User: The target is a bacterial KTSC domain-containing protein: MIKTLTKVNSSMVYAVGYDPDEELLEVVFTSGKIWGYENVPKEEYKSLINSRSIGSYMKENIIDCYPDFSIS
The starting design is an antibody Fv: VH: EVKLVESGGGLVQPGGSLRLACATSGFEFSDGEFSWVRQPPGKALEWLGFIRTKRRGGTTEYSASVKGRFTISRDNSQSSLYLQMNTLRAEDSATYYCARLGIKNNPGKIYWGQGTLVTVSA VL: DIVMTQSPSSLAVSAGEKVTMNCKSSQSVFNEDLGINKLAWYQQKPGQSPKLLIYWASNRYSGVPDRFTGSGSGTDFALTISSVQAEDLAVYYCKQSYTGITFGGGTKLEIK

This is the structural model for those sequences.
């Protein structure tokens, strides 16, 4: 699990973490569920955290676009 | 361009074994998560199982219909996916497809090969 | 395992007619965290591998004609073709990806 999480302003997502060496995005949903996304480029992560809507960005660019797994 | 090509199909007797291969190109194979799917002639598609990315250890899961008889493996150095089929039965006769998920720009898309035909007949 | 039931198993219509086919899942495929239904529709023409038409119940994949419309939520889904063309001769499959992957039994569309 990534140690440094960035809280975000979103009804869907509570926080995100990113490991540039592993290209791993970790997403903490407001439900408390945590998901990992593999092979996520740094520029994708930057675009996600700087987007006007984190939830919309997730749906349009992340969900079902990268291998994912439940962290818990 | 993402490409998957199945091979190794053919005629085999019940109780026999067969190994299918899936050659891939157009993406970094080690980043891929892959599945095998089959379709008996004139019948529905059936998901057989999948193999995780190299980073996730290439671990596998199987449908109940093939668990214990079929083995999915990957060779990251040759960008190839395999299906070892043992103890074959007549109901295993089908076209077998390899498939990839999780490619950027296409949520939910499965990239399919053209399939390879397996016929299990006495 | 989530069982996907498609109806009807086959149908035949004249070109230009509207058709609707249905897909029902044995449990909800709605992901509440994401606000999406993990349901897709595939078209398989004779001798070809399946091609994606619709993802997340209602989103058309790139290049799919506007005559194809996906609808529904939770457990009940439909694919509608507003004006069937000869090239739409195919078997149509729904697929869930909420937990594991399961395909429906297919609906065969024939053109009279």
């Amino acid at each position: 699990m990534i140690k440094t999480l960035t809280k975000v302003n979103s009804s869907m997502v509570y926080a995100v973490g990113y490991d540039p060496d592993e290209e791993l995005l970790e997403v903490v949903f407001t439900s408390g569920k945590i998901w990992g996304y593999e092979n996520v480029p740094k520029e994708e992560y930057k675009s996600l955290i700087n987007s006007r809507s984190i939830g919309s960005y997730m749906k349009e660019n992340i969900i079902d676009c990268y291998p994912d797994f439940s962290i818990s | 361009e993402v490409k998957l090509v199945e091979s190794g199909g053919g005629l085999v007797q019940p109780g026999g074994s067969l190994r299918l291969a899936c050659a891939t190109s157009g993406f970094e194979f080690s980043d891929g998560e892959f599945s095998w799917v089959r379709q008996p002639p004139g019948k529905a598609l059936e998901w057989l199982g999948f193999i995780r990315t190299k980073r996730r250890g290439g671990t596998t899961e199987y449908s109940a219909s093939v668990k214990g008889r079929f083995t999915i493996s990957r060779d990251n150095s040759q960008s190839s996916l395999y299906l070892q089929m043992n103890t074959l039965r007549a109901e295993d006769s089908a076209t077998y497809y390899c498939a990839r998920l999780g490619i950027k720009n296409n949520p939910g898309k499965i990239y399919w090969g053209q399939g390879t035909l397996v016929t299990v007949s006495a | 395992d989530i069982v996907m039931t498609q109806s009807p198993s086959s149908l035949a219509v004249s070109a230009g007619e509207k058709v609707t086919m249905n897909c029902k899942s044995s449990q909800s495929v709605f992901n509440e965290d994401l606000g999406i239904n993990k349901l897709a529709w595939y078209q398989q023409k004779p001798g070809q591998s399946p091609k994606l038409l619709i993802y997340w119940a209602s989103n058309r994949y790139s290049g799919v004609p506007d005559r194809f419309t996906g609808s529904g939520s939770g457990t009940d889904f439909a694919l509608t073709i507003s004006s069937v063309q000869a090239e739409d001769l195919a078997v149509y499959y729904c697929k869930q990806s909420y937990t594991g992957i399961t395909f429906g039994g297919g609906t065969k569309l024939e053109i009279k």
How does it sit?

Model: The structures and outcomes here are computed predictions of the interface, not measurements. H: and L: mark the binder's heavy and light chains, target residues have no prefix, and numbering is sequential along each chain.

CDR-H1 touches Asn39, CDR-H2 meets Glu22, Glu38, Pro67 and Phe69, and CDR-H3 reaches Glu44, Asn61, Cys65 and Tyr66. The light chain covers Phe29, Ser31, Lys33, Lys59, Ile63 and Asp64.

User: Does changing H:glycine 108 to alanine make the association less stable?

Model: No, predicted stability is about the same. Both residues only graze Asp64 from CDR-H3, so the methyl group seems to add little. The starting design remains the baseline.

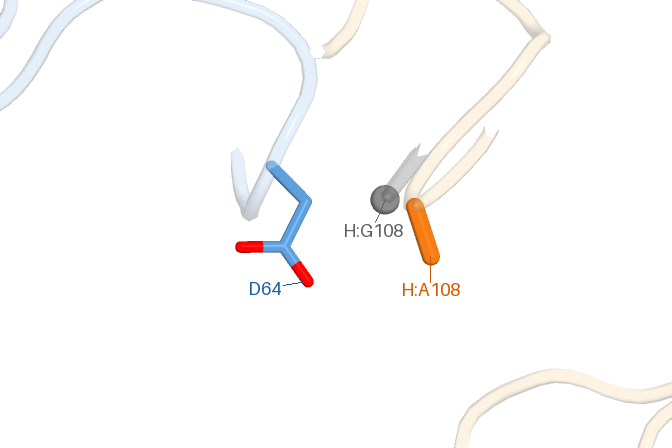
H:glycine 108 to alanine beside Asp64, with the old residue gray, the new one orange and the target blue. The close-ups each come from a single predicted structure, whose polar contacts are dashed; the discussion ignores those that don't recur across predictions.

User: Does L:tryptophan 56 to leucine make the binder stick better?

Model: No, predicted binding worsens. This CDR-L2 tryptophan lies against Lys59, Ile63 and Asp64 and hydrogen-bonds to Asp64. Leucine, smaller and lacking a side-chain donor, merely brushes Lys59 and Asp64, which probably explains the loss. Tryptophan stays.

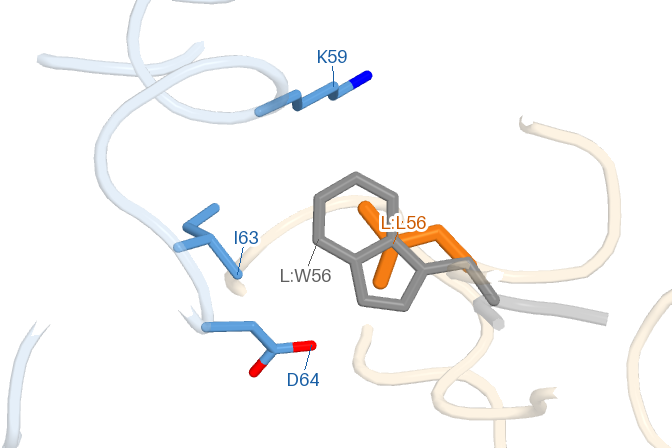
L:tryptophan 56 to leucine, with Lys59, Ile63 and Asp64.

User: How do H:arginine 56 to leucine and H:lysine 104 to tyrosine together affect the bound state?

Model: It is predicted to be greatly destabilised, so neither is kept. In the baseline, H:Arg56 rests on Glu38 and Phe69, while H:Lys104 pairs with Glu44 and contacts Asn61, Cys65 and Tyr66. Removing positive charges near glutamates may hurt, but this candidate cannot be placed reliably, and neither change can be singled out.

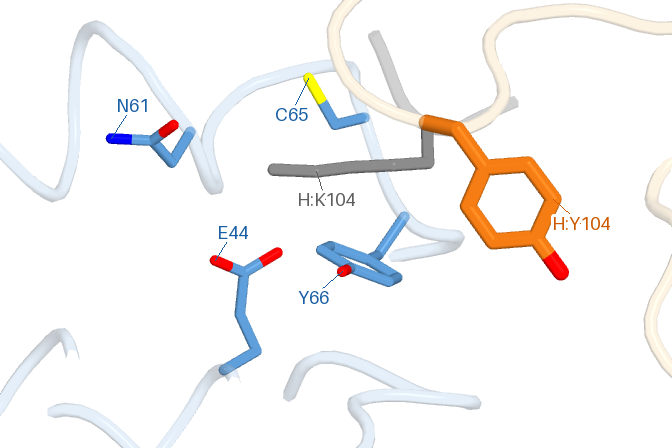
H:lysine 104 to tyrosine, with Glu44, Asn61, Cys65 and Tyr66.

User: Say what H:aspartate 31 to histidine plus L:leucine 34 to methionine does to the interaction.

Model: The pair tightens the modelled interaction and becomes the baseline. H:His31 keeps aspartate's contacts with Asn39. In CDR-L1, L:Met34 retains Phe29 and Ile63 and adds Trp35, though a backbone hydrogen bond to Lys59 goes. Neighbouring L:Asp33 trades its Lys33 salt bridge for packing and gains a hydrogen bond to Trp35. Flexible methionine may suit this hydrophobic patch, but the credit belongs to the pair.

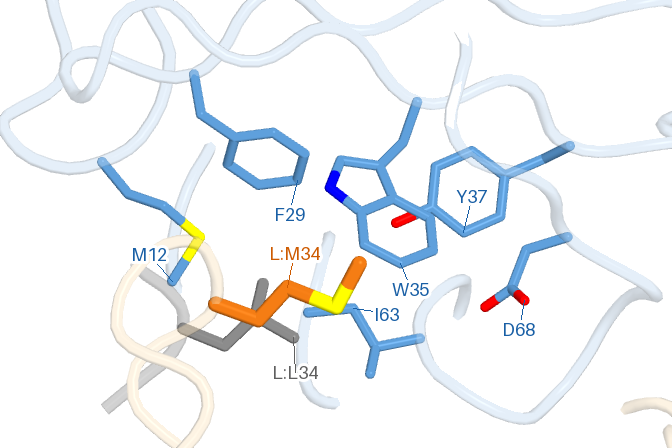
L:leucine 34 to methionine, with Met12, Phe29, Trp35, Tyr37 and Ile63.

User: Characterise the effect of H:lysine 104 to proline on binding.

Model: Neutral: predicted binding is essentially unaltered, and the baseline stands. Proline gives up the Glu44 salt bridge and Asn61 hydrogen bond and only skims Cys65 and Tyr66. Those bonds may be worth little, or a stiffer loop may compensate.

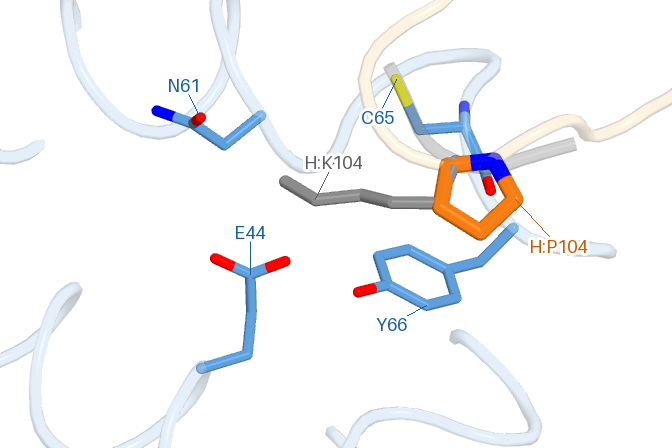
H:lysine 104 to proline, with Glu44, Asn61, Cys65 and Tyr66.

User: Does L:aspartate 33 to lysine tend to improve or spoil binding?

Model: It is predicted to spoil it badly, so aspartate stays. L:Asp33 hydrogen-bonds to Ser31 and Trp35 and sits against Phe29 and Lys33. Lysine's side chain cannot accept hydrogen bonds and may be repelled by the target's Lys33, although the candidate's position is too uncertain to confirm this.

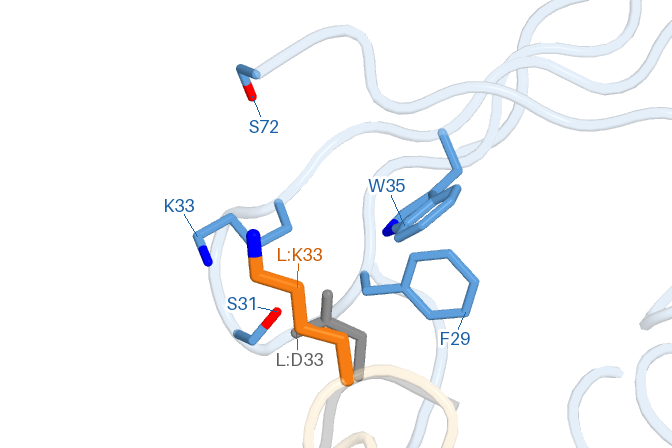
L:aspartate 33 to lysine, laid onto the earlier pose, with Phe29, Ser31, Lys33 and Trp35.

User: Do H:threonine 53 to asparagine and L:methionine 34 to isoleucine make the association less stable?

Model: Yes, far less stable in the prediction, and both are dropped. H:Thr53 in CDR-H2 hydrogen-bonds to Glu38 and touches Pro67, while L:Met34 meets Phe29, Trp35 and Ile63. Altered side-chain shape could upset either site, but no dependable arrangement emerges to show which.

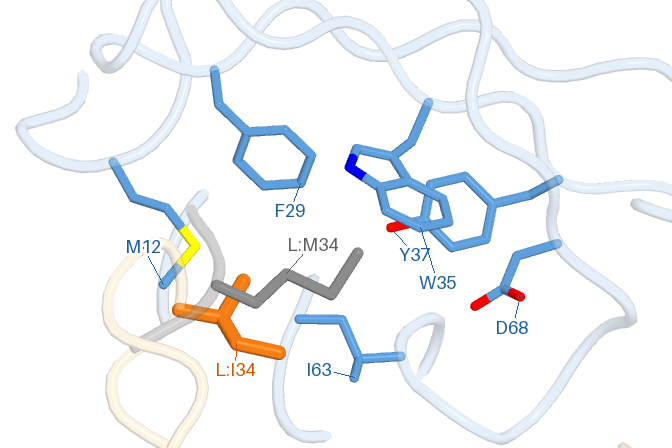
L:methionine 34 to isoleucine, with Met12, Phe29, Trp35, Tyr37 and Ile63.

User: Does H:glycine 58 to tyrosine make the binder stick better?

Model: Yes, predicted binding improves, making this the baseline. Neither residue holds a steady contact with the target. However, nearby H:Arg55 gains packing against Leu24 and Glu38, and L:Met34 reaches Tyr37. The benefit looks indirect, perhaps through the shape of CDR-H2.

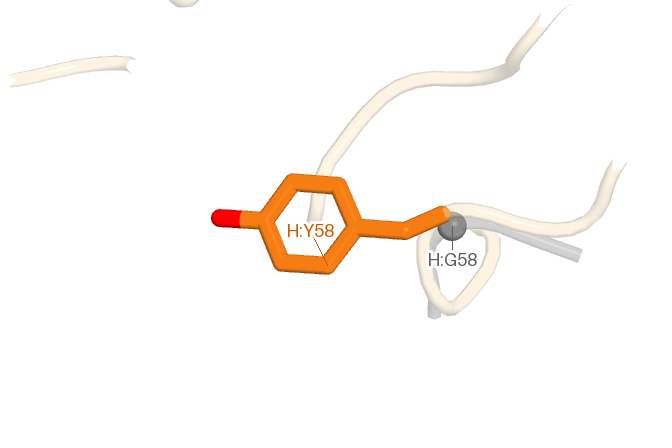
H:glycine 58 to tyrosine, with no target residue close enough to draw.

User: What is the impact of H:isoleucine 103 to valine on the bound state?

Model: The modelled bound state is about as stable, so isoleucine stays. It grazes Cys65 from CDR-H3, and valine grazes Asp64 and Cys65. Neither appears to contribute much directly.

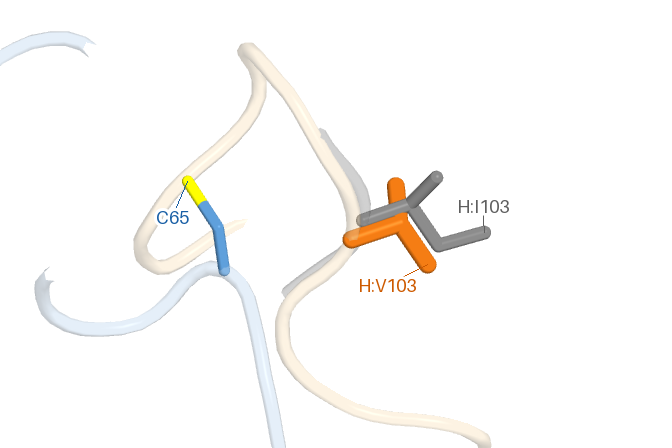
H:isoleucine 103 to valine, with Cys65.

User: What does H:histidine 31 to serine do to the interaction?

Model: It loosens the predicted interaction, so histidine stays. Both residues touch Asn39 and hydrogen-bond to it through their backbone, so local contacts do not explain the result. Farther away, L:Asp33 loses packing with Trp35, and L:Met34 with Tyr37.

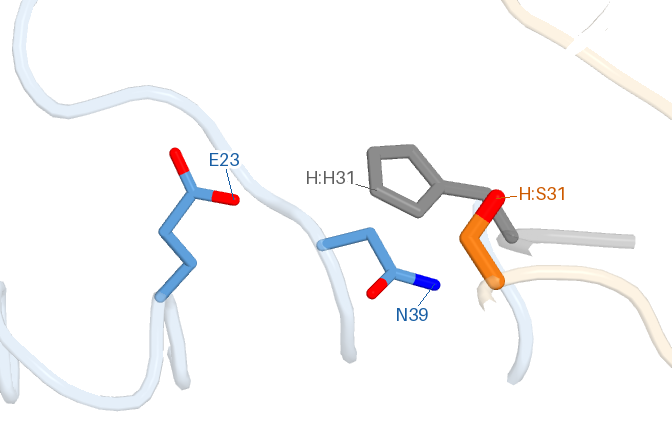
H:histidine 31 to serine, with Glu23 and Asn39.

User: Characterise the effect of H:lysine 104 to histidine with L:aspartate 33 to glutamate.

Model: Unfavourable: predicted binding suffers, and the baseline stands. Histidine loses the bonds to Glu44 and Asn61. Glutamate forms a salt bridge with Lys33 but gives up the hydrogen bonds to Ser31 and Trp35. Since proline is tolerated at H:104, the longer acid is a plausible cause, though it is not tested alone.

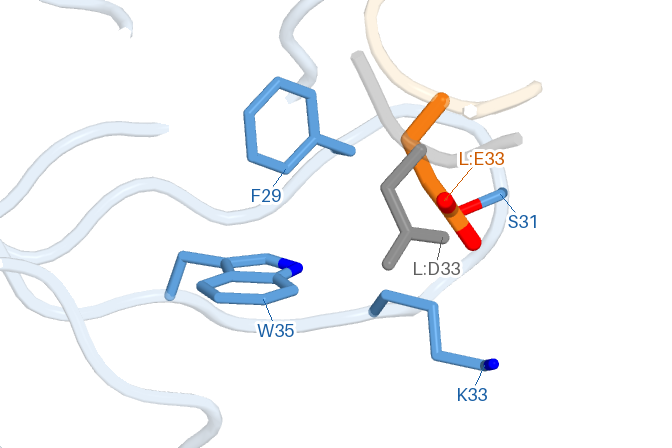
L:aspartate 33 to glutamate, with Phe29, Ser31, Lys33 and Trp35.

User: On the current baseline, does H:lysine 104 to proline improve or spoil binding?

Model: It seems to do neither in the prediction, and lysine stays. Proline now rests against Tyr66 in place of lysine's bonds to Glu44 and Asn61, again suggesting that those bonds are dispensable.

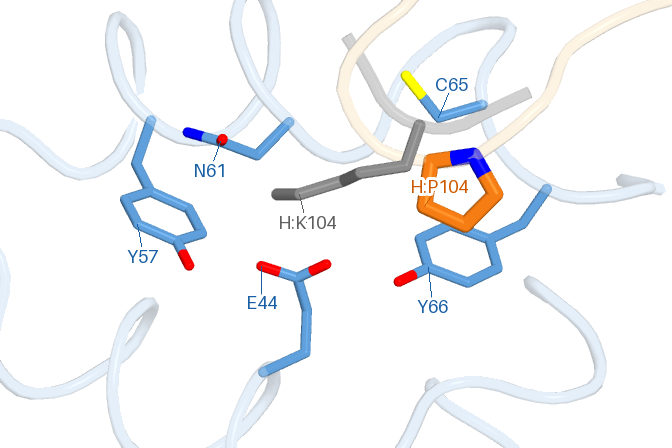
H:lysine 104 to proline, with Glu44, Tyr57, Asn61, Cys65 and Tyr66.

User: Does L:tryptophan 56 to lysine make the association less stable?

Model: Yes, the computed association weakens, so tryptophan stays. Lysine touches Asp64 and hydrogen-bonds to the backbones of Lys59 and Ile63, but loses the ring's packing against those two and its bond to Asp64. Elsewhere, H:His31 gains contacts with Asp21 and Glu23, while H:Thr53 loses its Glu38 hydrogen bond. As with leucine, the broad ring seems hard to replace.

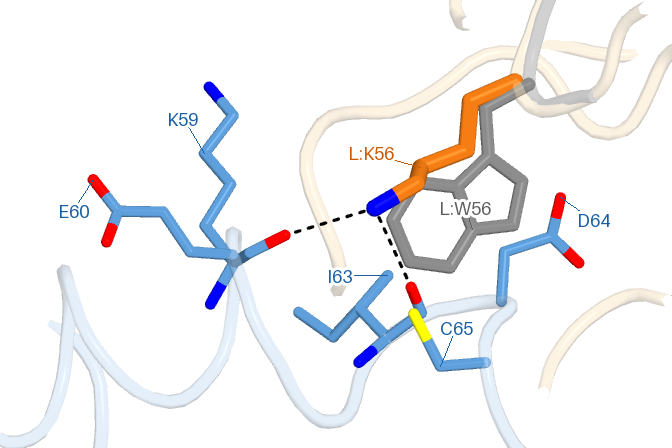
L:tryptophan 56 to lysine, the old binder laid onto the new pose, with Lys59, Ile63 and Asp64.

User: Does H:arginine 55 to tyrosine make the binder stick better?

Model: No, predicted binding stays roughly where it is, and arginine is retained. Tyrosine keeps the packing against Glu22, Leu24 and Glu38 and adds Phe69, which may offset losing the Glu22 salt bridge.

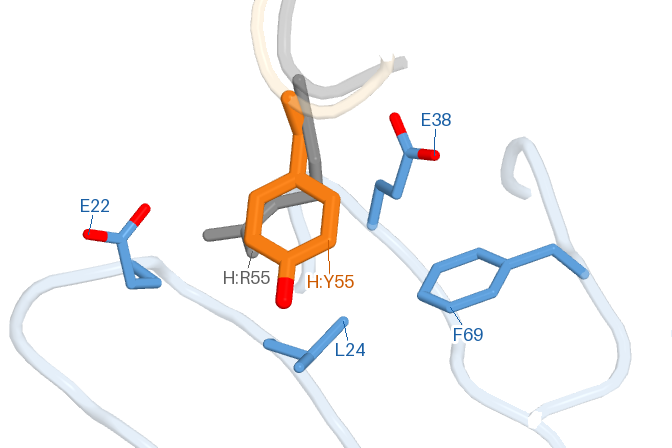
H:arginine 55 to tyrosine, with Glu22, Leu24, Glu38 and Phe69.

User: How do L:aspartate 33 to methionine and L:lysine 38 to histidine affect the bound state?

Model: It is strongly destabilised in the prediction, and neither is kept. Methionine is ill suited to aspartate's hydrogen bonds with Ser31 and Trp35, and shorter, mostly neutral histidine is unlikely to preserve lysine's salt bridge with Asp64. Either could matter, and the candidate's placement is unresolved.

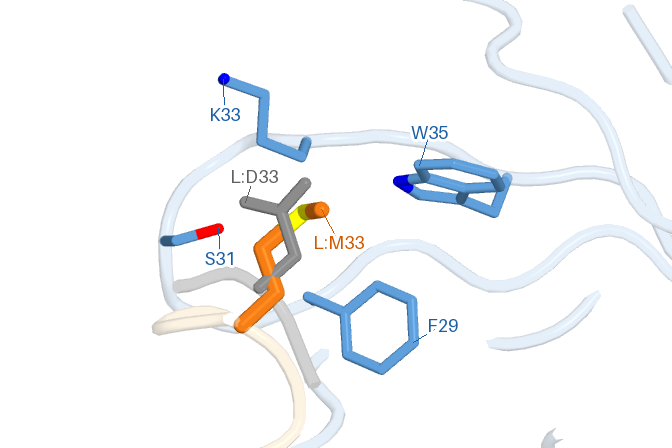
L:aspartate 33 to methionine, with Phe29, Ser31, Lys33 and Trp35.

User: Say what H:glycine 108 to glutamine does to the interaction.

Model: It tightens the predicted interaction and joins the baseline. Where glycine hardly reaches Asp64, glutamine hydrogen-bonds to it. H:Arg55 also gains Phe69, while H:Thr53 loses Pro67. Alanine's lack of effect on the starting design suggests that reach and a donor group matter more than simply replacing glycine.

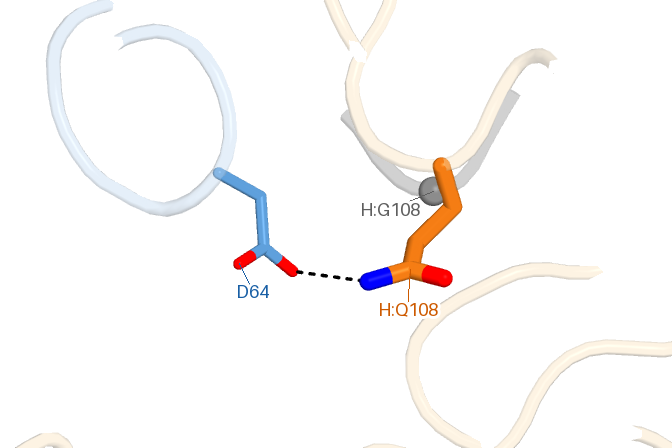
H:glycine 108 to glutamine, with Asp64.

User: Which design is best overall?

Model: The one carrying H:His31, H:Tyr58, H:Gln108 and L:Met34: VH: EVKLVESGGGLVQPGGSLRLACATSGFEFSHGEFSWVRQPPGKALEWLGFIRTKRRGYTTEYSASVKGRFTISRDNSQSSLYLQMNTLRAEDSATYYCARLGIKNNPQKIYWGQGTLVTVSA VL: DIVMTQSPSSLAVSAGEKVTMNCKSSQSVFNEDMGINKLAWYQQKPGQSPKLLIYWASNRYSGVPDRFTGSGSGTDFALTISSVQAEDLAVYYCKQSYTGITFGGGTKLEIK
Its predicted binding is far better than the starting design's, and its interface is modelled with confidence.

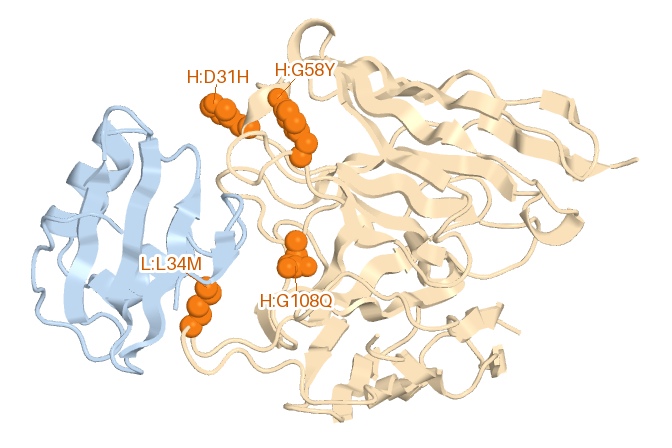
The final complex, target pale blue and binder pale orange, with side chains that differ from the start as orange spheres.

User: What does this target want from a binder?

Model: The predictions favour a broad aromatic donor at L:56, against Lys59, Ile63 and Asp64, and a short acid at L:33, bonding to Ser31 and Trp35. They also favour surrounding Asp64 with partners, including H:Gln108 and the positive L:Lys38. Flexible, hydrophobic L:Met34 appears to suit the Phe29, Trp35 and Ile63 patch, and small, polar H:Thr53 to suit Glu38, though these two positions and L:38 are only changed in pairs. Histidine beats serine at H:31, and tyrosine beats glycine at H:58, without a clear explanation from direct contacts.

There is room for tyrosine at H:55, valine at H:103 or proline at H:104. The predictions argue against leucine or lysine at L:56, against replacing H:Arg56 and H:Lys104 together with leucine and tyrosine, and especially against a positive charge at L:33.